A binder for this carrier domain-containing protein faces a mixed surface, where exposed hydrophobic side chains lie beside acidic ones. It must cover the former without stripping the latter of water and leaving them unpaired.

Target sequence: MSSDVTHTPVGAVTGGIAGEVTLADVLDVVGTILGIEDRVGTFDAATPLFGTLPELDSLAVLELLTALEDRFGITVEDDEVTGGLLETAGTLHEFVRARTR

Starting nanobody sequence: EVQLVESGGGLVQPGGSLTLSCAASGFTISGYVLAWYRQAPGKKRELVAGINSGGRTAYMDSVKGRFTISRDNAKNSVYLQMNSLRAEDTAVYYCATLLDEDGNAPDGPGKPLWGQGTLVTVSS

Predicted starting complex, target first:
């Protein structure tokens, strides 16, 4: 057994992560950080985020990126923090997925 | 010209307190998110605390309950009250403005405005 498995990997490990993060996984974090868990179920890849979603100001951006780093084990460099990666739910998803491979 | 100037750093014993100040000039802070970052030797710069224009705050986990960020728009300043200091808090502390809703910083679009930093050393 690997040293960190107090839980079996069945279903708990990475449902839907066959080496990649899903849009739903990313939106779960968005909903939690912004306090809009009941709304993110209606979002799709085209849903605008920064500049349109009033809960997502520059401070919420930092909180969200920190949460994504922690959840998915990625590192976001200071110069990558732009409004562009948060333009839509889809652009955010692709950013995270590209760094989790 | 626009700038942020930090002050209040110094040498303090573990368990002690310091208040950092950051004065803005050349622009008004009222519409911006302000943040404190720190950089310890050999480590990446990390977000310590932030405060948005409406006063909502966020903190990194290791400083929650010990540090308090505040802003005073009338004095055009942002502060970091640091209590119960630990050796791990030793770093150069930087004040920064983040982008507004339009993607602008006080000195132009696209990049945060940074101060020059103030050194905090926690050591017996």
């Amino acid at each position: 057994m690997s040293s960190d498995v107090t839980h079996t990997p069945v279903g708990a490990v990475t449902g839907g992560i066959a080496g990649e993060v899903t849009l739903a996984d990313v939106l779960d974090v968005v909903g939690t950080i912004l306090g809009i868990e009941d709304r993110v179920g209606t979002f799709d890849a085209a849903t605008p985020l920064f500049g349109t979603l009033p809960e997502l100001d520059s401070l919420a951006v930092l909180e969200l990126l920190t949460a994504l780093e922690d959840r998915f084990g990625i590192t976001v460099e200071d110069d990558e923090v732009t409004g562009g990666l948060l333009e839509t739910a889809g652009t955010l998803h692709e950013f995270v997925r590209a760094r989790t491979r | 010209e626009v700038q942020l100037v930090e002050s209040g750093g110094g040498l303090v014993q573990p368990g002690g307190s310091l208040t950092l100040s950051c004065a803005a000039s050349g622009f008004t802070i009222s519409g911006y998110v302000l943040a404190w970052y720190r950089q310890a030797p050999g480590k990446k710069r990390e977000l310590v605390a932030g405060i948005n224009s409406g006063g909502r705050t966020a903190y990194m986990d290791s400083v929650k309950g010990r540090f308090t960020i505040s802003r005073d728009n009338a004095k055009n300043s942002v502060y970091l009250q640091m209590n119960s200091l630990r050796a791990e808090d030793t770093a150069v502390y930087y004040c920064a403005t983040l982008l507004d809703e339009d993607g602008n910083a006080p000195d132009g679009p696209g990049k945060p405005l940074w101060g020059q930093g103030t050194l905090v050393t926690v050591s017996s």

Residues are numbered sequentially along each chain, not by an antibody scheme. All structures and effects on binding are computed: they are plausible estimates, not measurements.

In the starting model, the binder's CDR2 meets both kinds of surface. Its Arg56 forms salt bridges with target Asp57 and Glu63, its Asn52 hydrogen-bonds to Asp57, and both join binder Ala58 around target Leu59. Binder Val33, Leu47 and Leu98 together cover target Ser58, Leu59 and Leu62. Each trial is compared with the working design, the best sequence up to that point.

## Trial 1: R56S

Serine replaces Arg56, the CDR2 residue that pairs with target Asp57 and Glu63 and lies against Leu59. Predicted binding is reduced. The variant has no reliably modelled pose, but a short, neutral side chain presumably cannot replace arginine's charge or reach.

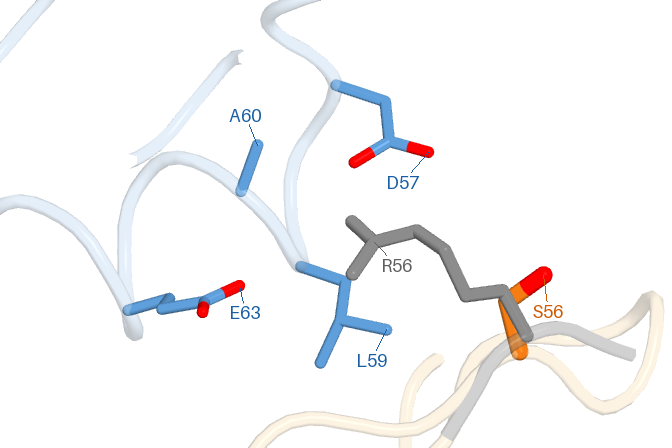
R56S near target Asp57, Leu59, Ala60 and Glu63, with the old side chain in gray, the new one in orange and target residues in blue. Each close-up shows one of several predicted models, with close polar atoms joined by dashes; only those that persist from model to model count as bonds in the text.

## Trial 2: V33Y

Val33 in CDR1, which rests on target Ser58 and Leu59, becomes tyrosine. Predicted affinity falls sharply. No dependable complex emerges, and the likely difficulty is fitting an aromatic ring where valine already meets the target helix.

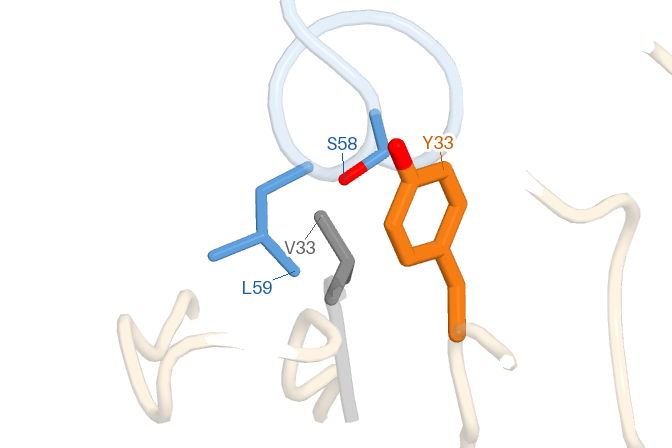
V33Y beside target Ser58 and Leu59.

## Trial 3: A58V

Ala58 in CDR2 touches target Leu59 and Glu63, and valine adds two methyl groups to it. The substitution is computed to be unfavorable. The new contacts are uncertain, though the result suggests little spare room here.

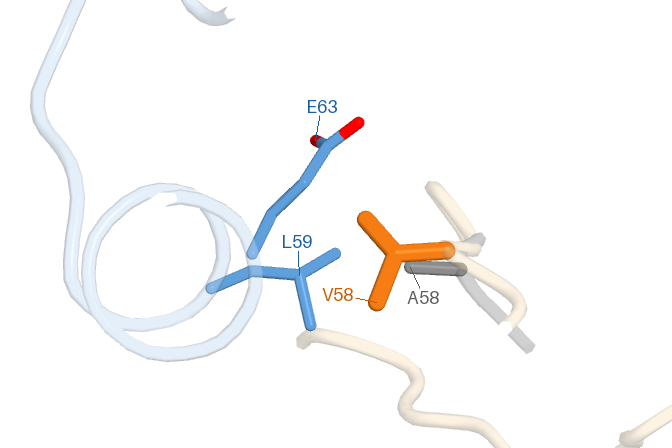
A58V beside target Leu59 and Glu63.

## Trial 4: N52K/R56V/L99K

This trial changes CDR2 residues Asn52 and Arg56, both partners of target Asp57 and Leu59, along with CDR3 Leu99, whose backbone hydrogen-bonds to target Ser58. The variant is predicted to bind more weakly. Its placement is unresolved. Disruption of the polar network around Asp57 is plausible, but no single substitution can be blamed.

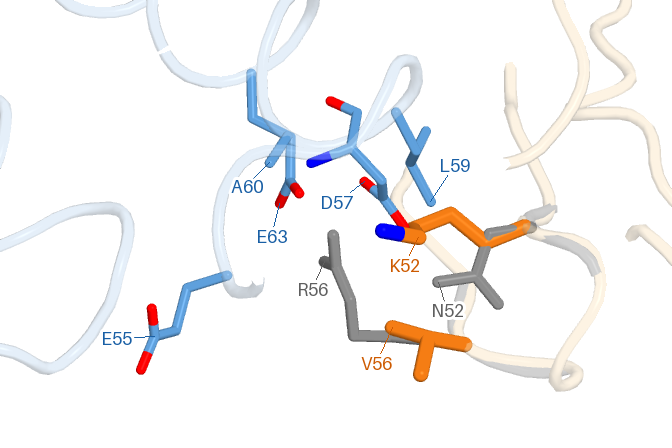
N52K and R56V, overlaid on the earlier pose, near target Asp57, Leu59 and Glu63.

## Trial 5: L99V

Valine shortens CDR3 Leu99, which engages target Ser58 through its backbone. Predicted affinity falls. Valine keeps the same backbone groups and the variant lacks a trustworthy pose, so the contacts do not explain the loss.

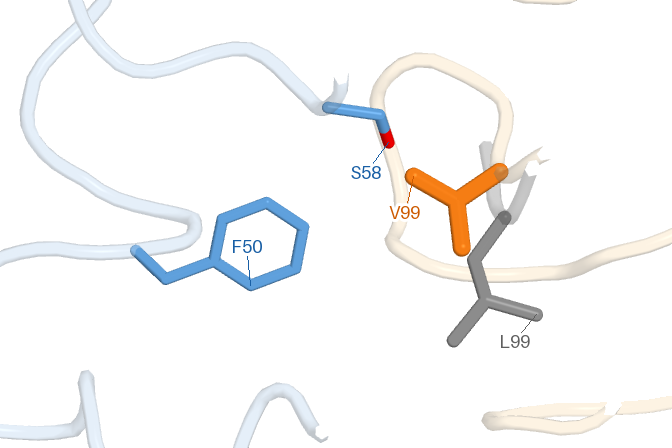
L99V, overlaid on the earlier pose, with target Phe50 and Ser58.

## Trial 6: R56N

Asparagine takes the place of binder Arg56, which spans target Asp57 and Glu63. Predicted binding is greatly reduced. Although the geometry is unsettled, a reasonable inference is that a short, neutral amide cannot stand in for a long cation between carboxylates.

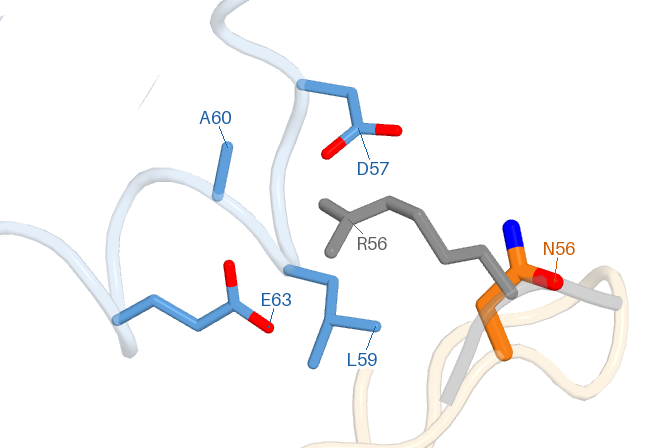
R56N near target Asp57, Leu59, Ala60 and Glu63.

## Trial 7: R56V

The same arginine, whose side chain also covers target Leu59, now becomes valine with no accompanying change. This is computed to be strongly unfavorable. No clear pose results, and hydrophobic character apparently cannot compensate for leaving the target's acids unpaired. Why the loss is milder in trial 4, which includes R56V, is unclear.

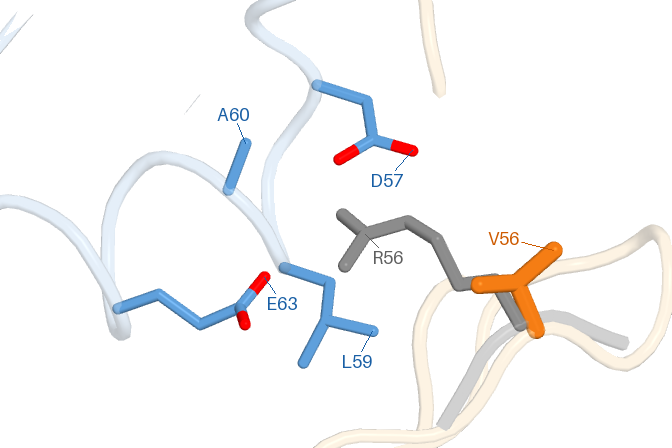
R56V, overlaid on the earlier pose, near target Asp57, Leu59 and Glu63.

## Trial 8: A58R

Binder Ala58, next to target Leu59 and Glu63, is exchanged for arginine. The variant is predicted to bind more weakly. It cannot be placed with confidence, but the added bulk may outweigh any attraction to Glu63, which already has a partner in binder Arg56.

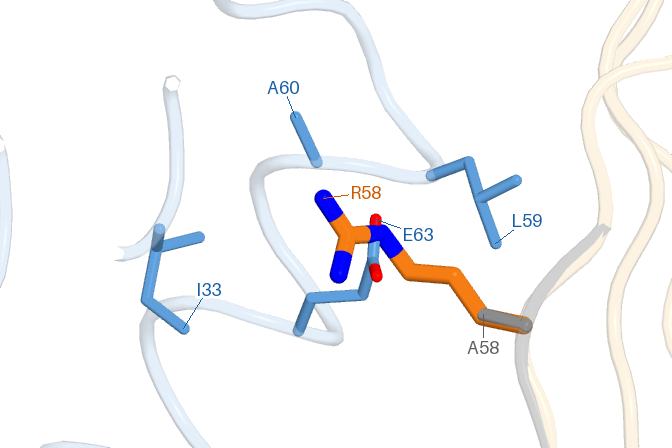
A58R, overlaid on the earlier pose, with target Ile33, Leu59, Ala60 and Glu63.

## Trial 9: E101W

Glu101 in CDR3 only grazes target Phe50, and tryptophan replaces it. Predicted binding is reduced. With no reliable structure, the cause remains open; a nearby aromatic residue does not guarantee that a new ring can pack against it.

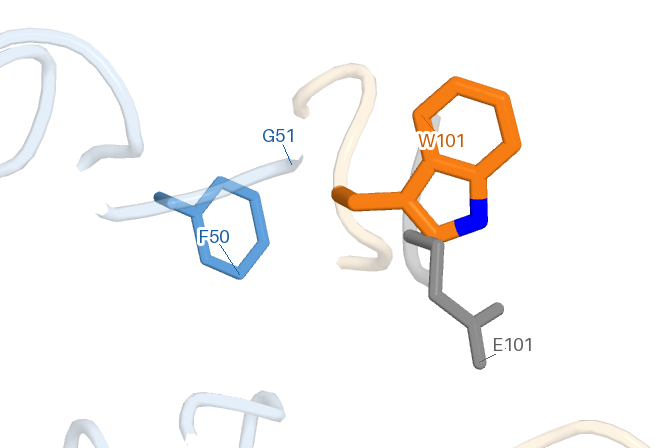
E101W, overlaid on the earlier pose, near target Phe50 and Gly51.

## Trial 10: L99V/A105P/K111R

Three CDR3 residues change together: Leu99, with its backbone hydrogen bond to target Ser58, and Ala105 and Lys111, which have no persistent target contact. Predicted affinity rises, and the variant becomes the working design.

The binder shifts on the target. Its Arg111 lies against target Thr82, while Val99 and Pro105 make no lasting contact. Binder Val33 gains target Leu62, binder Leu47 gains Glu63, and binder Lys44 moves its salt bridge from Glu77 to Asp70. Binder Asn52 and Leu98 lose their packing against Leu59 and Ser58, respectively. Proline may stiffen the loop, but the credit cannot be divided. Since L99V alone is computed to be unfavorable, its companions apparently outweigh or alter its effect.

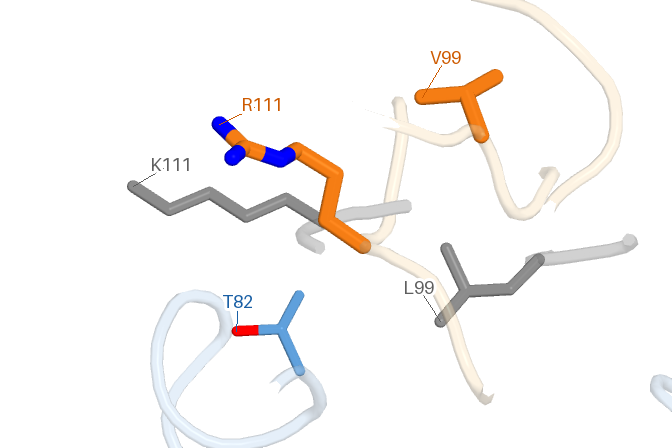
K111R and L99V with target Thr82, the old binder overlaid on the new pose.

## Trial 11: A58M

Methionine replaces binder Ala58, still in contact with target Leu59 and Glu63. Predicted affinity falls steeply. The complex is poorly defined, and even a flexible side chain seems too large for this position.

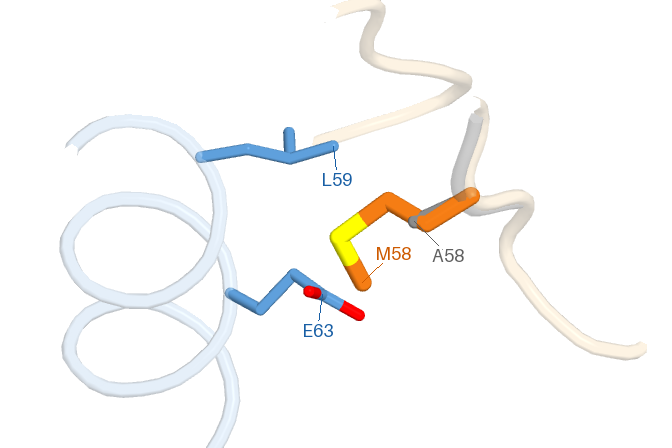
A58M, overlaid on the earlier pose, beside target Leu59 and Glu63.

## Trial 12: R56N

R56N recurs in the new working design, where Arg56 still pairs with target Asp57 and Glu63. Predicted binding is again greatly reduced. No convincing pose is found, which suggests that the altered CDR3 has not relieved the dependence on these salt bridges.

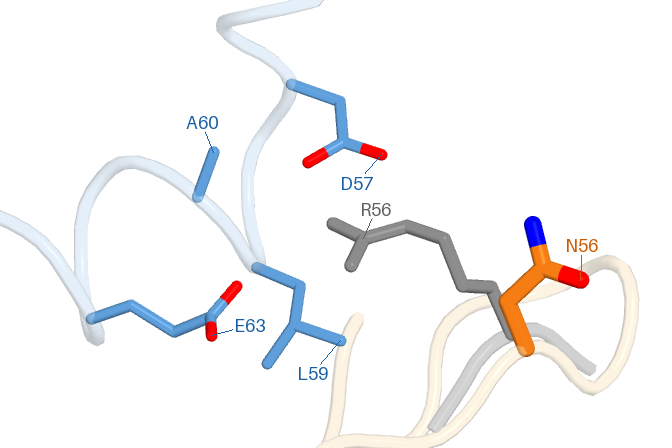
R56N, overlaid on the earlier pose, near target Asp57, Leu59 and Glu63.

## Trial 13: P112F

Pro112 in CDR3, which sits against target Asp78 and Val81, becomes phenylalanine. The variant is predicted to bind much more tightly and is carried forward. Phe112 keeps those contacts and also reaches target Leu62. The larger ring probably fills the space between Leu62 and Val81, burying hydrophobic surface that proline cannot span.

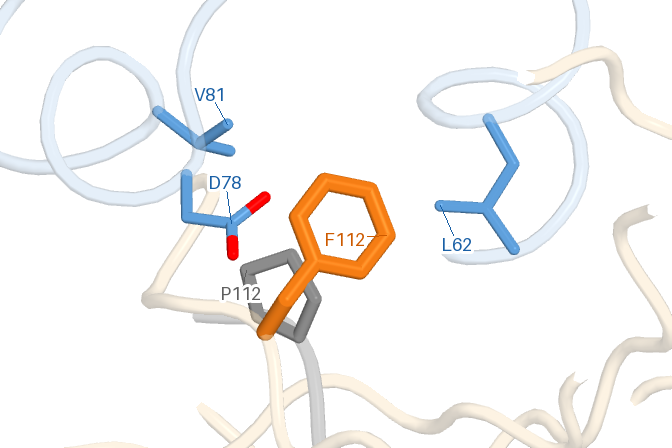
P112F with target Leu62, Asp78 and Val81.

## Trial 14: G50S/R56K/A58K

These substitutions all fall in CDR2, where Gly50 brushes target Leu59, Arg56 pairs with Asp57 and Glu63, and Ala58 touches Leu59 and Glu63. The combination is computed to be highly unfavorable. Its contacts cannot be assigned. Positive charge alone appears insufficient: lysine lacks arginine's broad hydrogen-bonding group, and the other changes may crowd Leu59, though these effects are not separated.

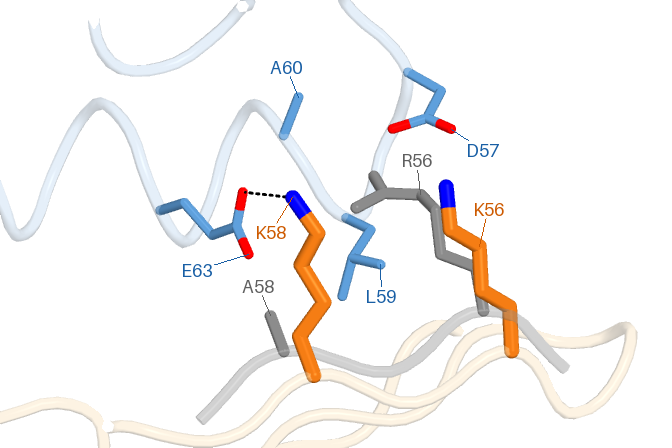
R56K and A58K near target Asp57, Leu59, Ala60 and Glu63.

## Trial 15: A58R

Arginine again replaces binder Ala58 beside target Leu59 and Glu63, now with the revised CDR3 present. Predicted affinity falls. This time the pose is interpretable: Arg58 keeps alanine's contacts and forms a salt bridge with Glu63, but binder Arg56 loses its hold on both Glu63 and Leu59. The new salt bridge seems to displace a better arrangement.

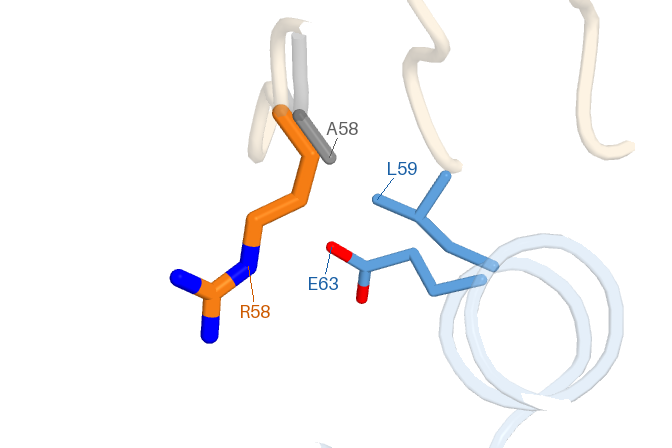
A58R beside target Leu59 and Glu63.

## Trial 16: G110F

Gly110 in CDR3 makes a backbone-to-backbone hydrogen bond with target Thr82, and phenylalanine replaces it. Predicted binding is greatly improved, and G110F joins the working design.

The hydrogen bond gives way to packing against target Phe50, Val61, Val81 and Leu86. Binder Leu98 gains contact with target Ser58 and Val61, and binder Pro106 with Phe50. Meanwhile, binder Pro109 leaves Val81 and Leu86, and binder Leu47 leaves Thr66. Burying a ring in this hydrophobic cluster probably more than repays those losses.

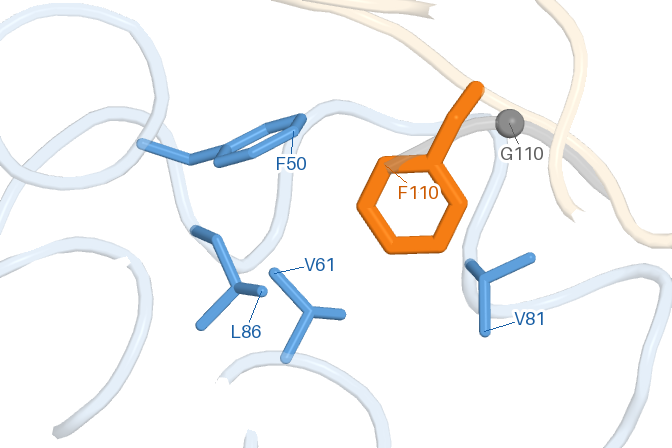
G110F with target Phe50, Val61, Val81 and Leu86.

## Trial 17: P106N

Pro106 in CDR3, now resting on target Phe50, becomes asparagine. Predicted binding is reduced, so proline stays. Asn106 has no consistent target contact, binder Leu98 loses Ser58 and Val61, and binder Phe110 loses Leu86. Gains by binder Leu47, the Phe110 backbone and Phe112, with target Thr66, Thr82 and Asp78 respectively, do not compensate. Proline likely supplies both a nonpolar surface and a loop shape that seats the surrounding residues.

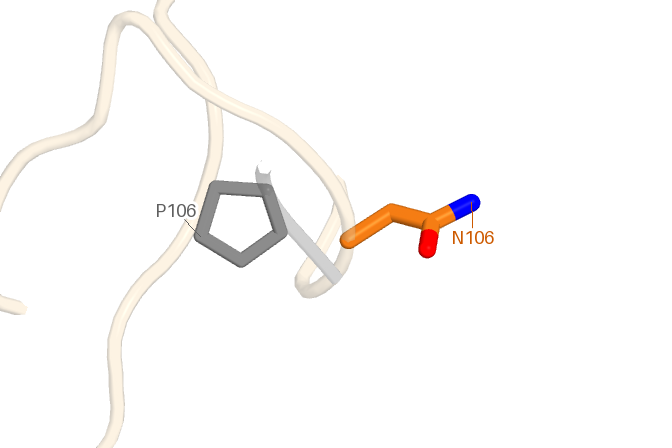
P106N, with the old binder overlaid on the new pose and no target residue close enough to draw.

## What the target asks of a binder

The best design carries L99V/A105P/G110F/K111R/P112F. It is predicted to bind far more tightly than the starting nanobody, and its interface is modelled with confidence.

Final sequence: EVQLVESGGGLVQPGGSLTLSCAASGFTISGYVLAWYRQAPGKKRELVAGINSGGRTAYMDSVKGRFTISRDNAKNSVYLQMNSLRAEDTAVYYCATLVDEDGNPPDGPFRFLWGQGTLVTVSS

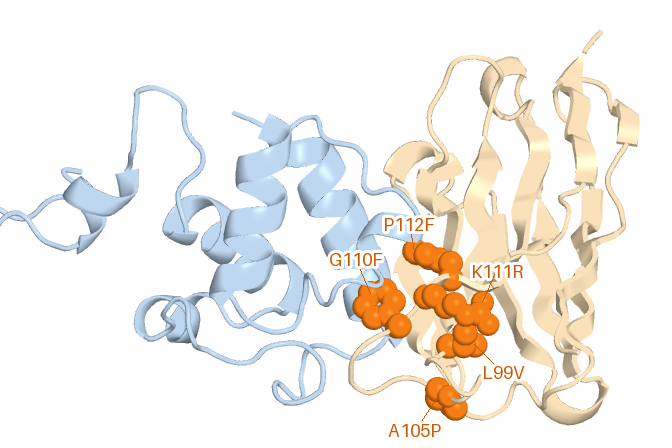
The whole final complex, with the target in pale blue, the binder in pale orange and side chains that differ from the start as orange spheres.

At the target's acidic edge, the predictions favor arginine at binder position 56, long enough to pair with Asp57 and Glu63 while covering Leu59, with binder Asn52 also hydrogen-bonding to Asp57. Against the adjoining helix they favor small side chains, valine at binder position 33 and alanine at 58.

The largest predicted gains come from phenylalanine at CDR3 positions 110 and 112, which together cover target Phe50, Val61, Leu62, Val81 and Leu86. Binder Leu47, Leu98 and Pro106 extend this nonpolar contact, while framework Lys44 and Trp114 hydrogen-bond to the target's Ile74 backbone and Asp78, respectively.

The predictions argue against replacing binder Arg56 or Pro106, enlarging positions 33 or 58, placing tryptophan at 101, or adding a cation that competes for Glu63. They favor keeping the compact CDR2 arrangement and adding aromatic bulk where CDR3 faces the target's hydrophobic cluster.